# A nanobody against a helical site on a DUF1127 protein

A glutamate projects from one helix of the target, its negative charge set beside leucines and a methionine. The target is a DUF1127 domain-containing protein from an unclassified Cognatishimia, and the binder is a nanobody, numbered sequentially along its chain. No affinity measurements support this account: structures and outcomes alike are predictions.

Target sequence, possibly a single domain: MAYAAHYSANTAATAPRAASMLTKLIEKFGQYRLYKQTVAELSMLSNRDLADLGISRSGIKGLALETVYGK

Starting nanobody: EVQLVESGGGLVQAGGSLRLSCAASGSTSIHKIMGWYRQAPGKQRVVVASIAPEGLILYSNSVKGRFTISRDNAKNTVYLQMNSLKPEDTAVYYCWLKVGPTDEYWGQGTQVTVSS

Folding the sequences together gives this model.
Amino acid sequence: MAYAAHYSANTAATAPRAASMLTKLIEKFGQYRLYKQTVAELSMLSNRDLADLGISRSGIKGLALETVYGK
Amino acid sequence: EVQLVESGGGLVQAGGSLRLSCAASGSTSIHKIMGWYRQAPGKQRVVVASIAPEGLILYSNSVKGRFTISRDNAKNTVYLQMNSLKPEDTAVYYCWLKVGPTDEYWGQGTQVTVSS
């Protein structure tokens, strides 16, 4: 009984922290994947299309970083 | 194979609004970059707006602030909300989908006419 109660309390405290850290890692990996996808999709546009949309090919990575990471 | 079908074009007074729809059908989802182009009489087809599958949206300067592109992935449909329309917006509007470097699809076009 004491072991099960102690285990439950320790598991609950440890589990929320471990789950929170895992959630943050999944979010970071998802952001990186989204960044790579955004760069790939924009890179398929022609130079003329990019210019008409107000961006340069050399500016694609910077735009993708700002879009995905907020800066 | 993908087919793109535009709808929502028509005649509207200057200052008015229209909403275009582009439904994608075929073997693949619209998890690629899509967009709207337009071609005025005697002019080249030019990009109006684009939307990446992750949600990055870009507009040409001529429509920024007046047009809004959006996507409903559940319906495989892309929309273009056109507000504050001007006579110079008169054109055939084409839906566009790019699935690879050389692999793209176009709709048949929908006419938008803005009268003064």

At the outset, the binder's Ile33 and Pro53 lie against that glutamate, target Glu41. CDR2 covers a group of target leucines, CDR3 reaches target Met44 and Leu45, and framework residues Tyr37 and Gln44 hydrogen-bond to target Asp49 and Arg48, respectively. Every edit is in the binder, and each mutant is compared with the parent sequence, the best design up to that point.

## CDR3 and CDR2 along the target's leucines

W96V replaces a CDR3 tryptophan that rests on target Leu45. The edit is predicted to be harmless but no improvement, so the parent sequence stays. Val96 has no lasting target contact, while binder Lys98 leaves target Met44 for a salt bridge with Asp49, which may offset the loss.

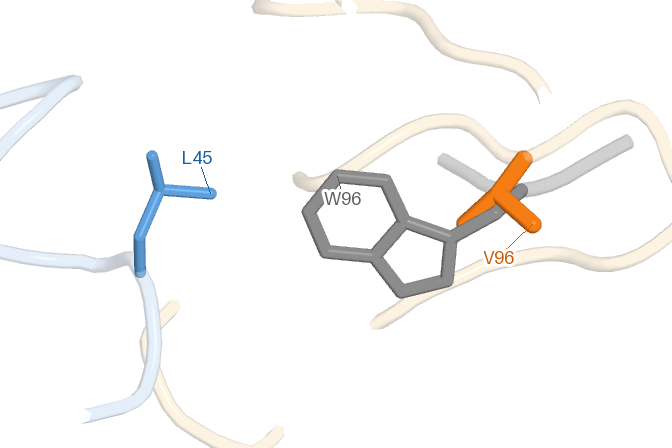
W96V beside target Leu45, with the old side chain in gray, the new one in orange and target residues in blue. Only one of the repeated predictions is pictured each time, with dashes for its possible hydrogen bonds; a bond that most other predictions lack is treated as absent in the text.

L56M changes a CDR2 leucine that touches target Leu42, Leu63 and Thr67. The mutant ranks worse and cannot be placed reliably on the target. Methionine is also hydrophobic, but its flexible chain may fill this spot less firmly.

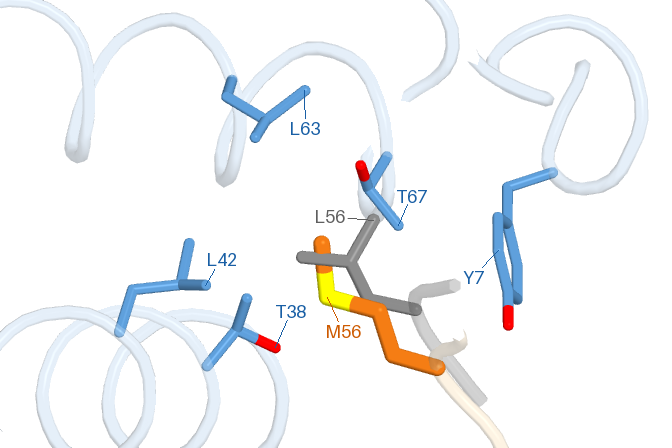
L56M with target Thr38, Leu42, Leu63 and Thr67.

A52L enlarges a CDR2 alanine that has no steady contact with the target. The calculation favors it, and it enters the parent sequence. Leu52 reaches target Glu41 and Leu42, although binder Leu58 loses touch with Leu63. The larger side chain probably fills space that alanine leaves empty.

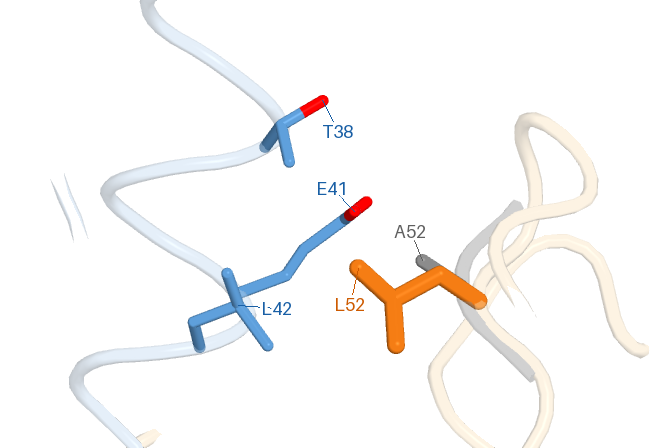
A52L with target Thr38, Glu41 and Leu42.

L58I alters the CDR2 leucine that now lies against target Leu53 and Ile55. It is predicted to be very harmful, and no dependable binding geometry emerges. Isoleucine is the same size but branches nearer the backbone, so shape appears to matter here.

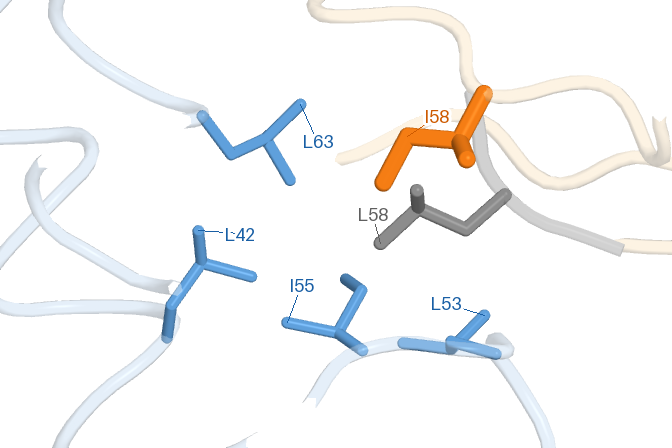
L58I with target Leu42, Leu53, Ile55 and Leu63.

## Around target Met44 and Leu53

K98Y puts an aromatic ring in place of the CDR3 lysine that leans on target Met44. This mutant ranks far worse, and its position on the target is uncertain. A broad, rigid ring may not fit where a slender chain does.

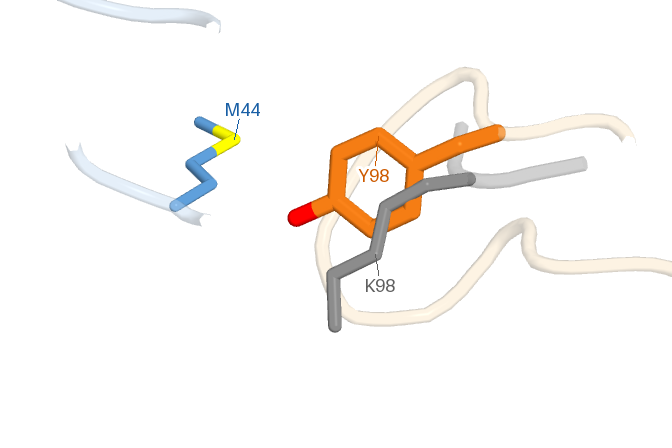
K98Y beside target Met44.

L58N substitutes a polar amide for the leucine touching target Leu53 and Ile55. The calculation strongly disfavors it and gives no trustworthy arrangement of the complex. Together with L58I, this suggests that the position needs both the nonpolar surface and the shape of leucine.

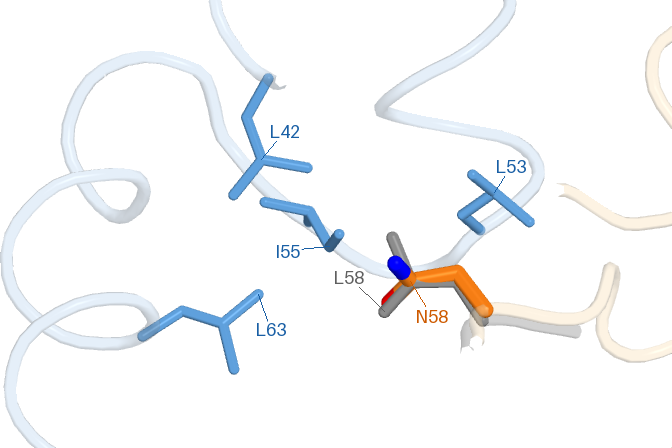
L58N with target Leu42, Leu53, Ile55 and Leu63.

K98L exchanges the lysine on target Met44 for a branched hydrocarbon. The edit is computed to be unfavorable. Leu98 still touches Met44, and binder Pro101 joins it, so lost contact is not the explanation. Lysine's charge, which tyrosine also lacks, may be useful near this acidic part of the target.

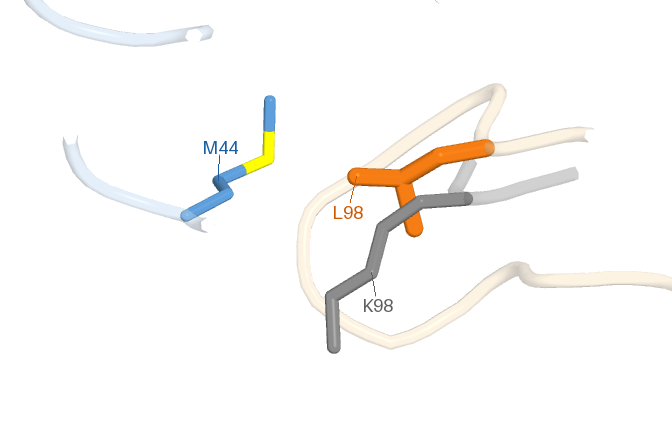
K98L beside target Met44.

## The CDR3 periphery and the CDR2 face

E104D shortens a CDR3 glutamate that makes no regular target contact. The ranking is essentially unchanged, and the parent sequence is retained. Asp104 also stays clear of the target, though binder Pro101 gains contact with Met44. Keeping the charge at a position outside the interface probably disturbs little.

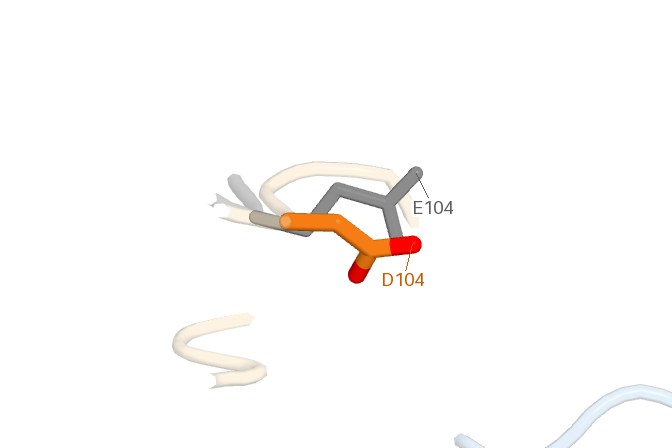
E104D, with no target residue near enough to draw.

L56W/L58R/Y59W rebuilds a stretch of CDR2. In the parent sequence, Leu56 touches target Leu42, Leu63 and Thr67, Leu58 touches target Leu53 and Ile55, and Tyr59 grazes target Asp52 and Leu53. The combination is predicted to destabilize the complex greatly, and no reliable placement is found. Arginine against a nonpolar patch is a plausible cause, given the other edits at 58, but the effects cannot be separated.

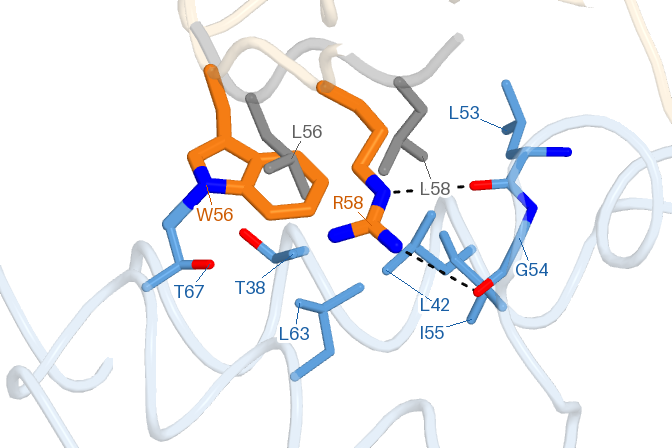
L58R and L56W with target Leu42, Leu53, Ile55, Leu63 and Thr67.

## CDR1 and CDR3 near target Glu41 and Met44

I33N makes a polar residue of the CDR1 isoleucine that sits on target Glu41 and Met44. It is predicted to be harmful. Asn33 only brushes target Glu41 and Leu45, while binder Pro101 picks up Met44. The amide is probably a poor substitute for isoleucine's hydrophobic surface.

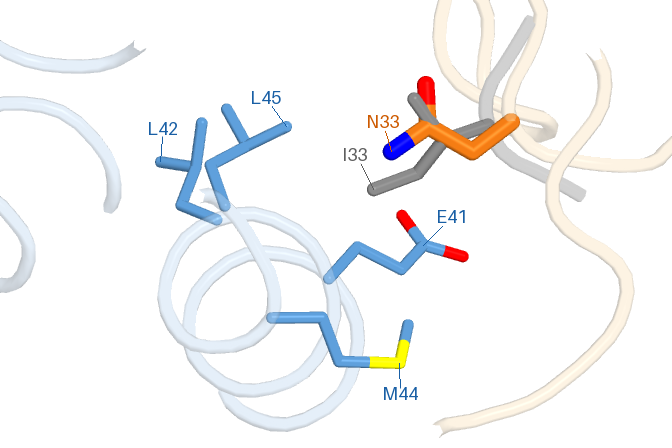
I33N with target Glu41, Leu42, Met44 and Leu45.

V99P replaces a CDR3 valine that has no persistent target contact. The mutant ranks better and becomes the parent sequence. Pro99 makes no steady contact either, but binder Pro101 settles on target Met44, and backbone hydrogen bonds link binder Ile33 to target Glu41 and binder Arg45 to target Arg48. Binder Glu54 is no longer close to the like charge of Glu41, while Leu58 loses target Ile55. Proline restricts the backbone, so it may help indirectly by holding the loop in a suitable shape.

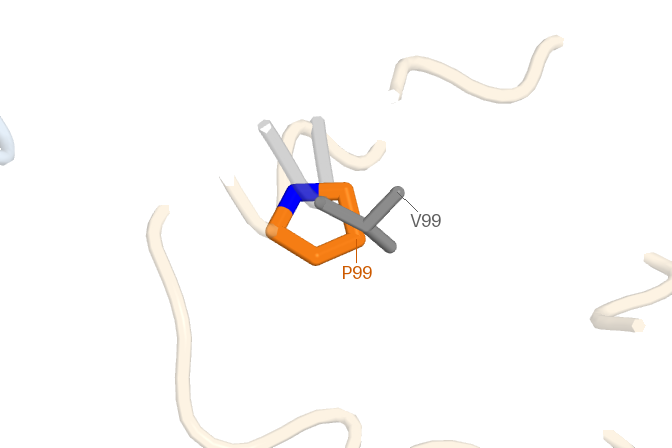
V99P, with no target residue within drawing range.

K32R/K98I/P101V changes Lys32, which skims target Glu41, along with Lys98 and Pro101, both on target Met44. The result is computed to be highly unfavorable. Arg32 and Val101 make no stable contact, and Ile98 shifts to target Leu45. Binder Ile33 loses Met44 and its hydrogen bond to Glu41, while framework residues Val46 and Val47 gain contacts with target Asp52. Uncovering Met44 may outweigh those gains, though no single edit can be blamed.

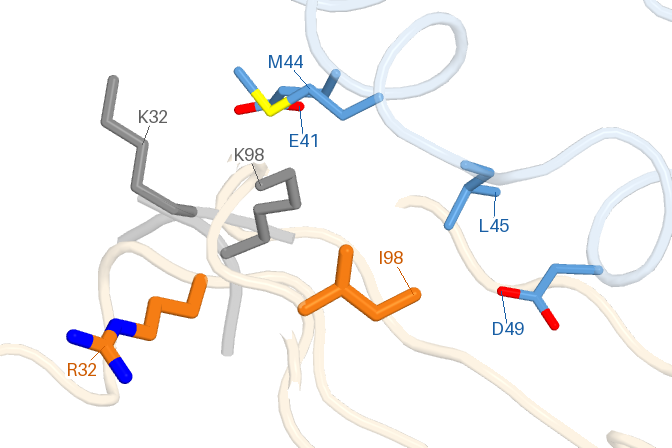
K98I and K32R with target Glu41, Met44, Leu45 and Asp49.

L56M/K98F/P101K alters the leucine on target Leu42, Leu63 and Thr67 and the CDR3 pair on target Met44. It ranks far below the parent sequence, with no convincing model of the bound state. L56M and other replacements of Lys98 are disfavored singly, so several penalties may combine here.

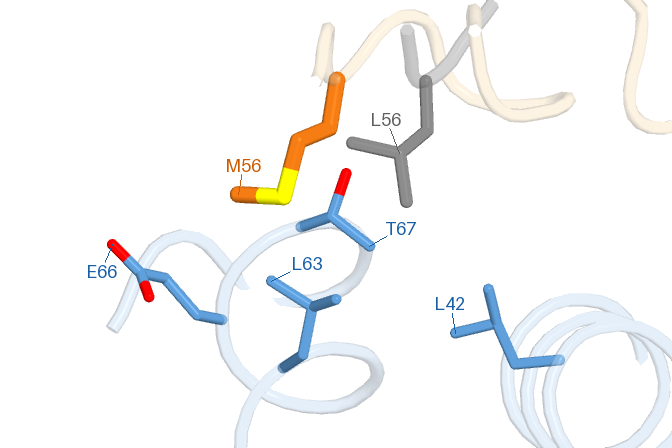
L56M with target Leu42, Leu63, Glu66 and Thr67.

## CDR2 and its neighbors along the Glu41 helix

K32G/S50N/P53D replaces Lys32, in light contact with target Glu41, Ser50, in light contact with target Leu53, and Pro53, which rests on Glu41. The set is predicted to be helpful, and all three edits pass into the parent sequence. Gly32 still grazes Glu41, Asn50 brushes target Leu45 and Leu53, and Asp53 forms a backbone hydrogen bond to Glu41. Binder Leu58 regains target Ile55, while the backbone bonds from binder Ile33 and Arg45 disappear.

Unlike proline, aspartate has a backbone NH to donate. That may compensate for having both Asp53 and binder Glu54 near the negative charge of Glu41, but the credit cannot be assigned to one edit.

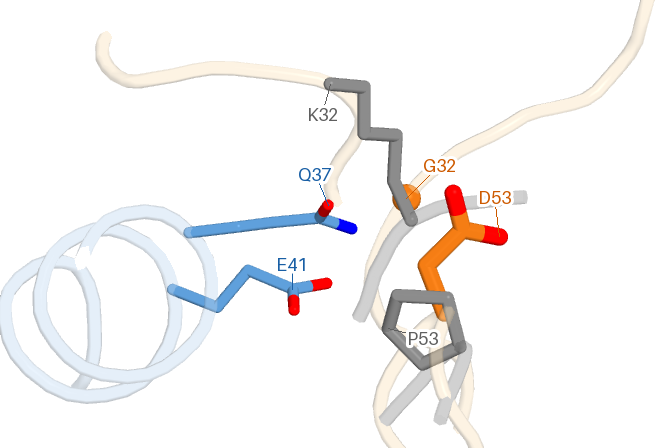
P53D and K32G with target Gln37 and Glu41.

L52I/W96Y/K98W changes the binder residues that cover target Glu41 and Leu42 (Leu52), Leu45 (Trp96) and Met44 (Lys98). The calculation disfavors it heavily and leaves the binding mode unresolved. A large ring at 98 echoes K98Y, although the other edits may contribute.

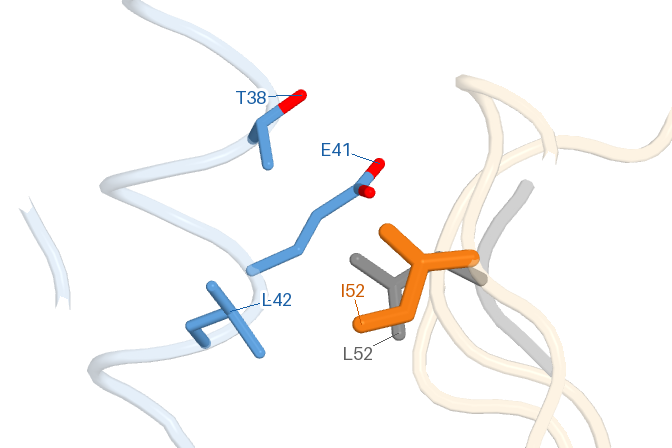
L52I with target Thr38, Glu41 and Leu42.

L56F puts a phenyl ring where leucine meets target Leu42, Leu63 and Thr67. The edit is computed to be neutral, and leucine stays. Phe56 keeps Leu63 and Thr67 but not Leu42, while binder Glu54 gains a hydrogen bond to target Gln37 and stops pressing on Thr38. Set beside L56M, this suggests that a firmly shaped hydrophobic group suits the position better than a flexible one.

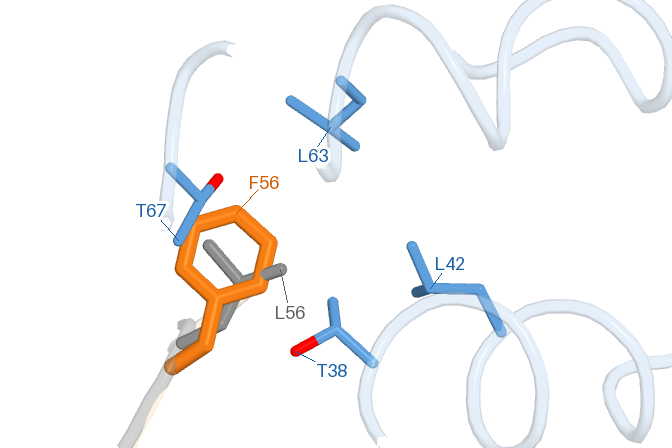
L56F with target Thr38, Leu42, Leu63 and Thr67.

L52N/E54H/L56Y replaces Leu52, on target Glu41 and Leu42, and Leu56, on target Leu42, Leu63 and Thr67. It also replaces Glu54, which lies near Glu41, touches target Leu34 and Thr38, and hydrogen-bonds to the latter. The mutant ranks far worse. Asn52 hydrogen-bonds to Glu41, His54 keeps only Leu34, and Tyr56 touches Thr38 and Thr67. Binder Ile33 loses target Met44 and Leu45, and Asp53 loses its backbone bond. A new hydrogen bond and one less acidic side chain apparently cannot repay so much lost hydrophobic contact.

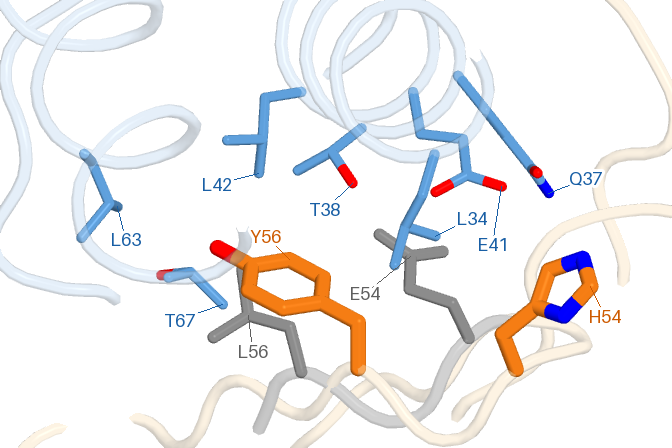
L56Y and E54H with target Leu34, Thr38, Glu41, Leu42, Leu63 and Thr67.

## The interface as a whole

The best design carries K32G/S50N/A52L/P53D/V99P. It ranks far better than the starting nanobody, though its predicted interface is only moderately confident.

Final sequence: EVQLVESGGGLVQAGGSLRLSCAASGSTSIHGIMGWYRQAPGKQRVVVANILDEGLILYSNSVKGRFTISRDNAKNTVYLQMNSLKPEDTAVYYCWLKPGPTDEYWGQGTQVTVSS

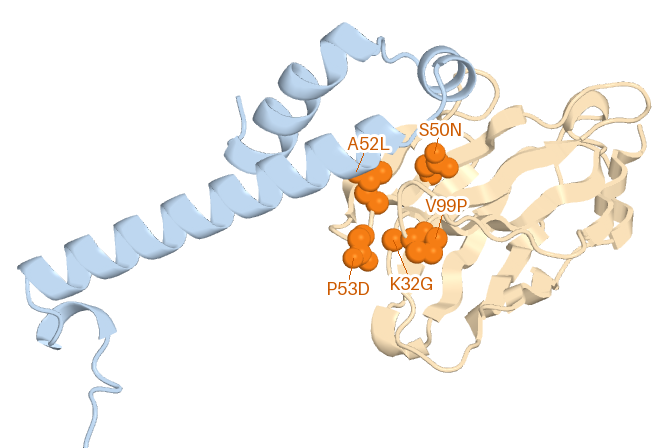
The final complex, with the target in pale blue, the binder in pale orange and the side chains that differ from the start as orange spheres.

The predictions favor well-fitted hydrophobic side chains at the core: binder Ile33 over target Glu41, Met44 and Leu45, Leu52 over Glu41 and Leu42, and Leu58 over target Leu53 and Ile55. Position 56 accepts leucine or phenylalanine against target Leu63 and Thr67. In CDR3, the calculation prefers lysine at 98 beside target Met44, which Pro101 also touches, and proline at 99. Trp96 covers target Leu45 but can give way to valine in the starting design.

Polar contacts surround this core. Binder Tyr37 and Gln44, never varied, bond to target Asp49 and Arg48, and Glu54 bonds to target Thr38. The Asp53 backbone bonds to target Glu41, and that edit is supported only together with Gly32 and Asn50. The predictions argue against asparagine at 33 or 58, isoleucine at 58, methionine at 56, and aromatic or purely aliphatic replacements for Lys98.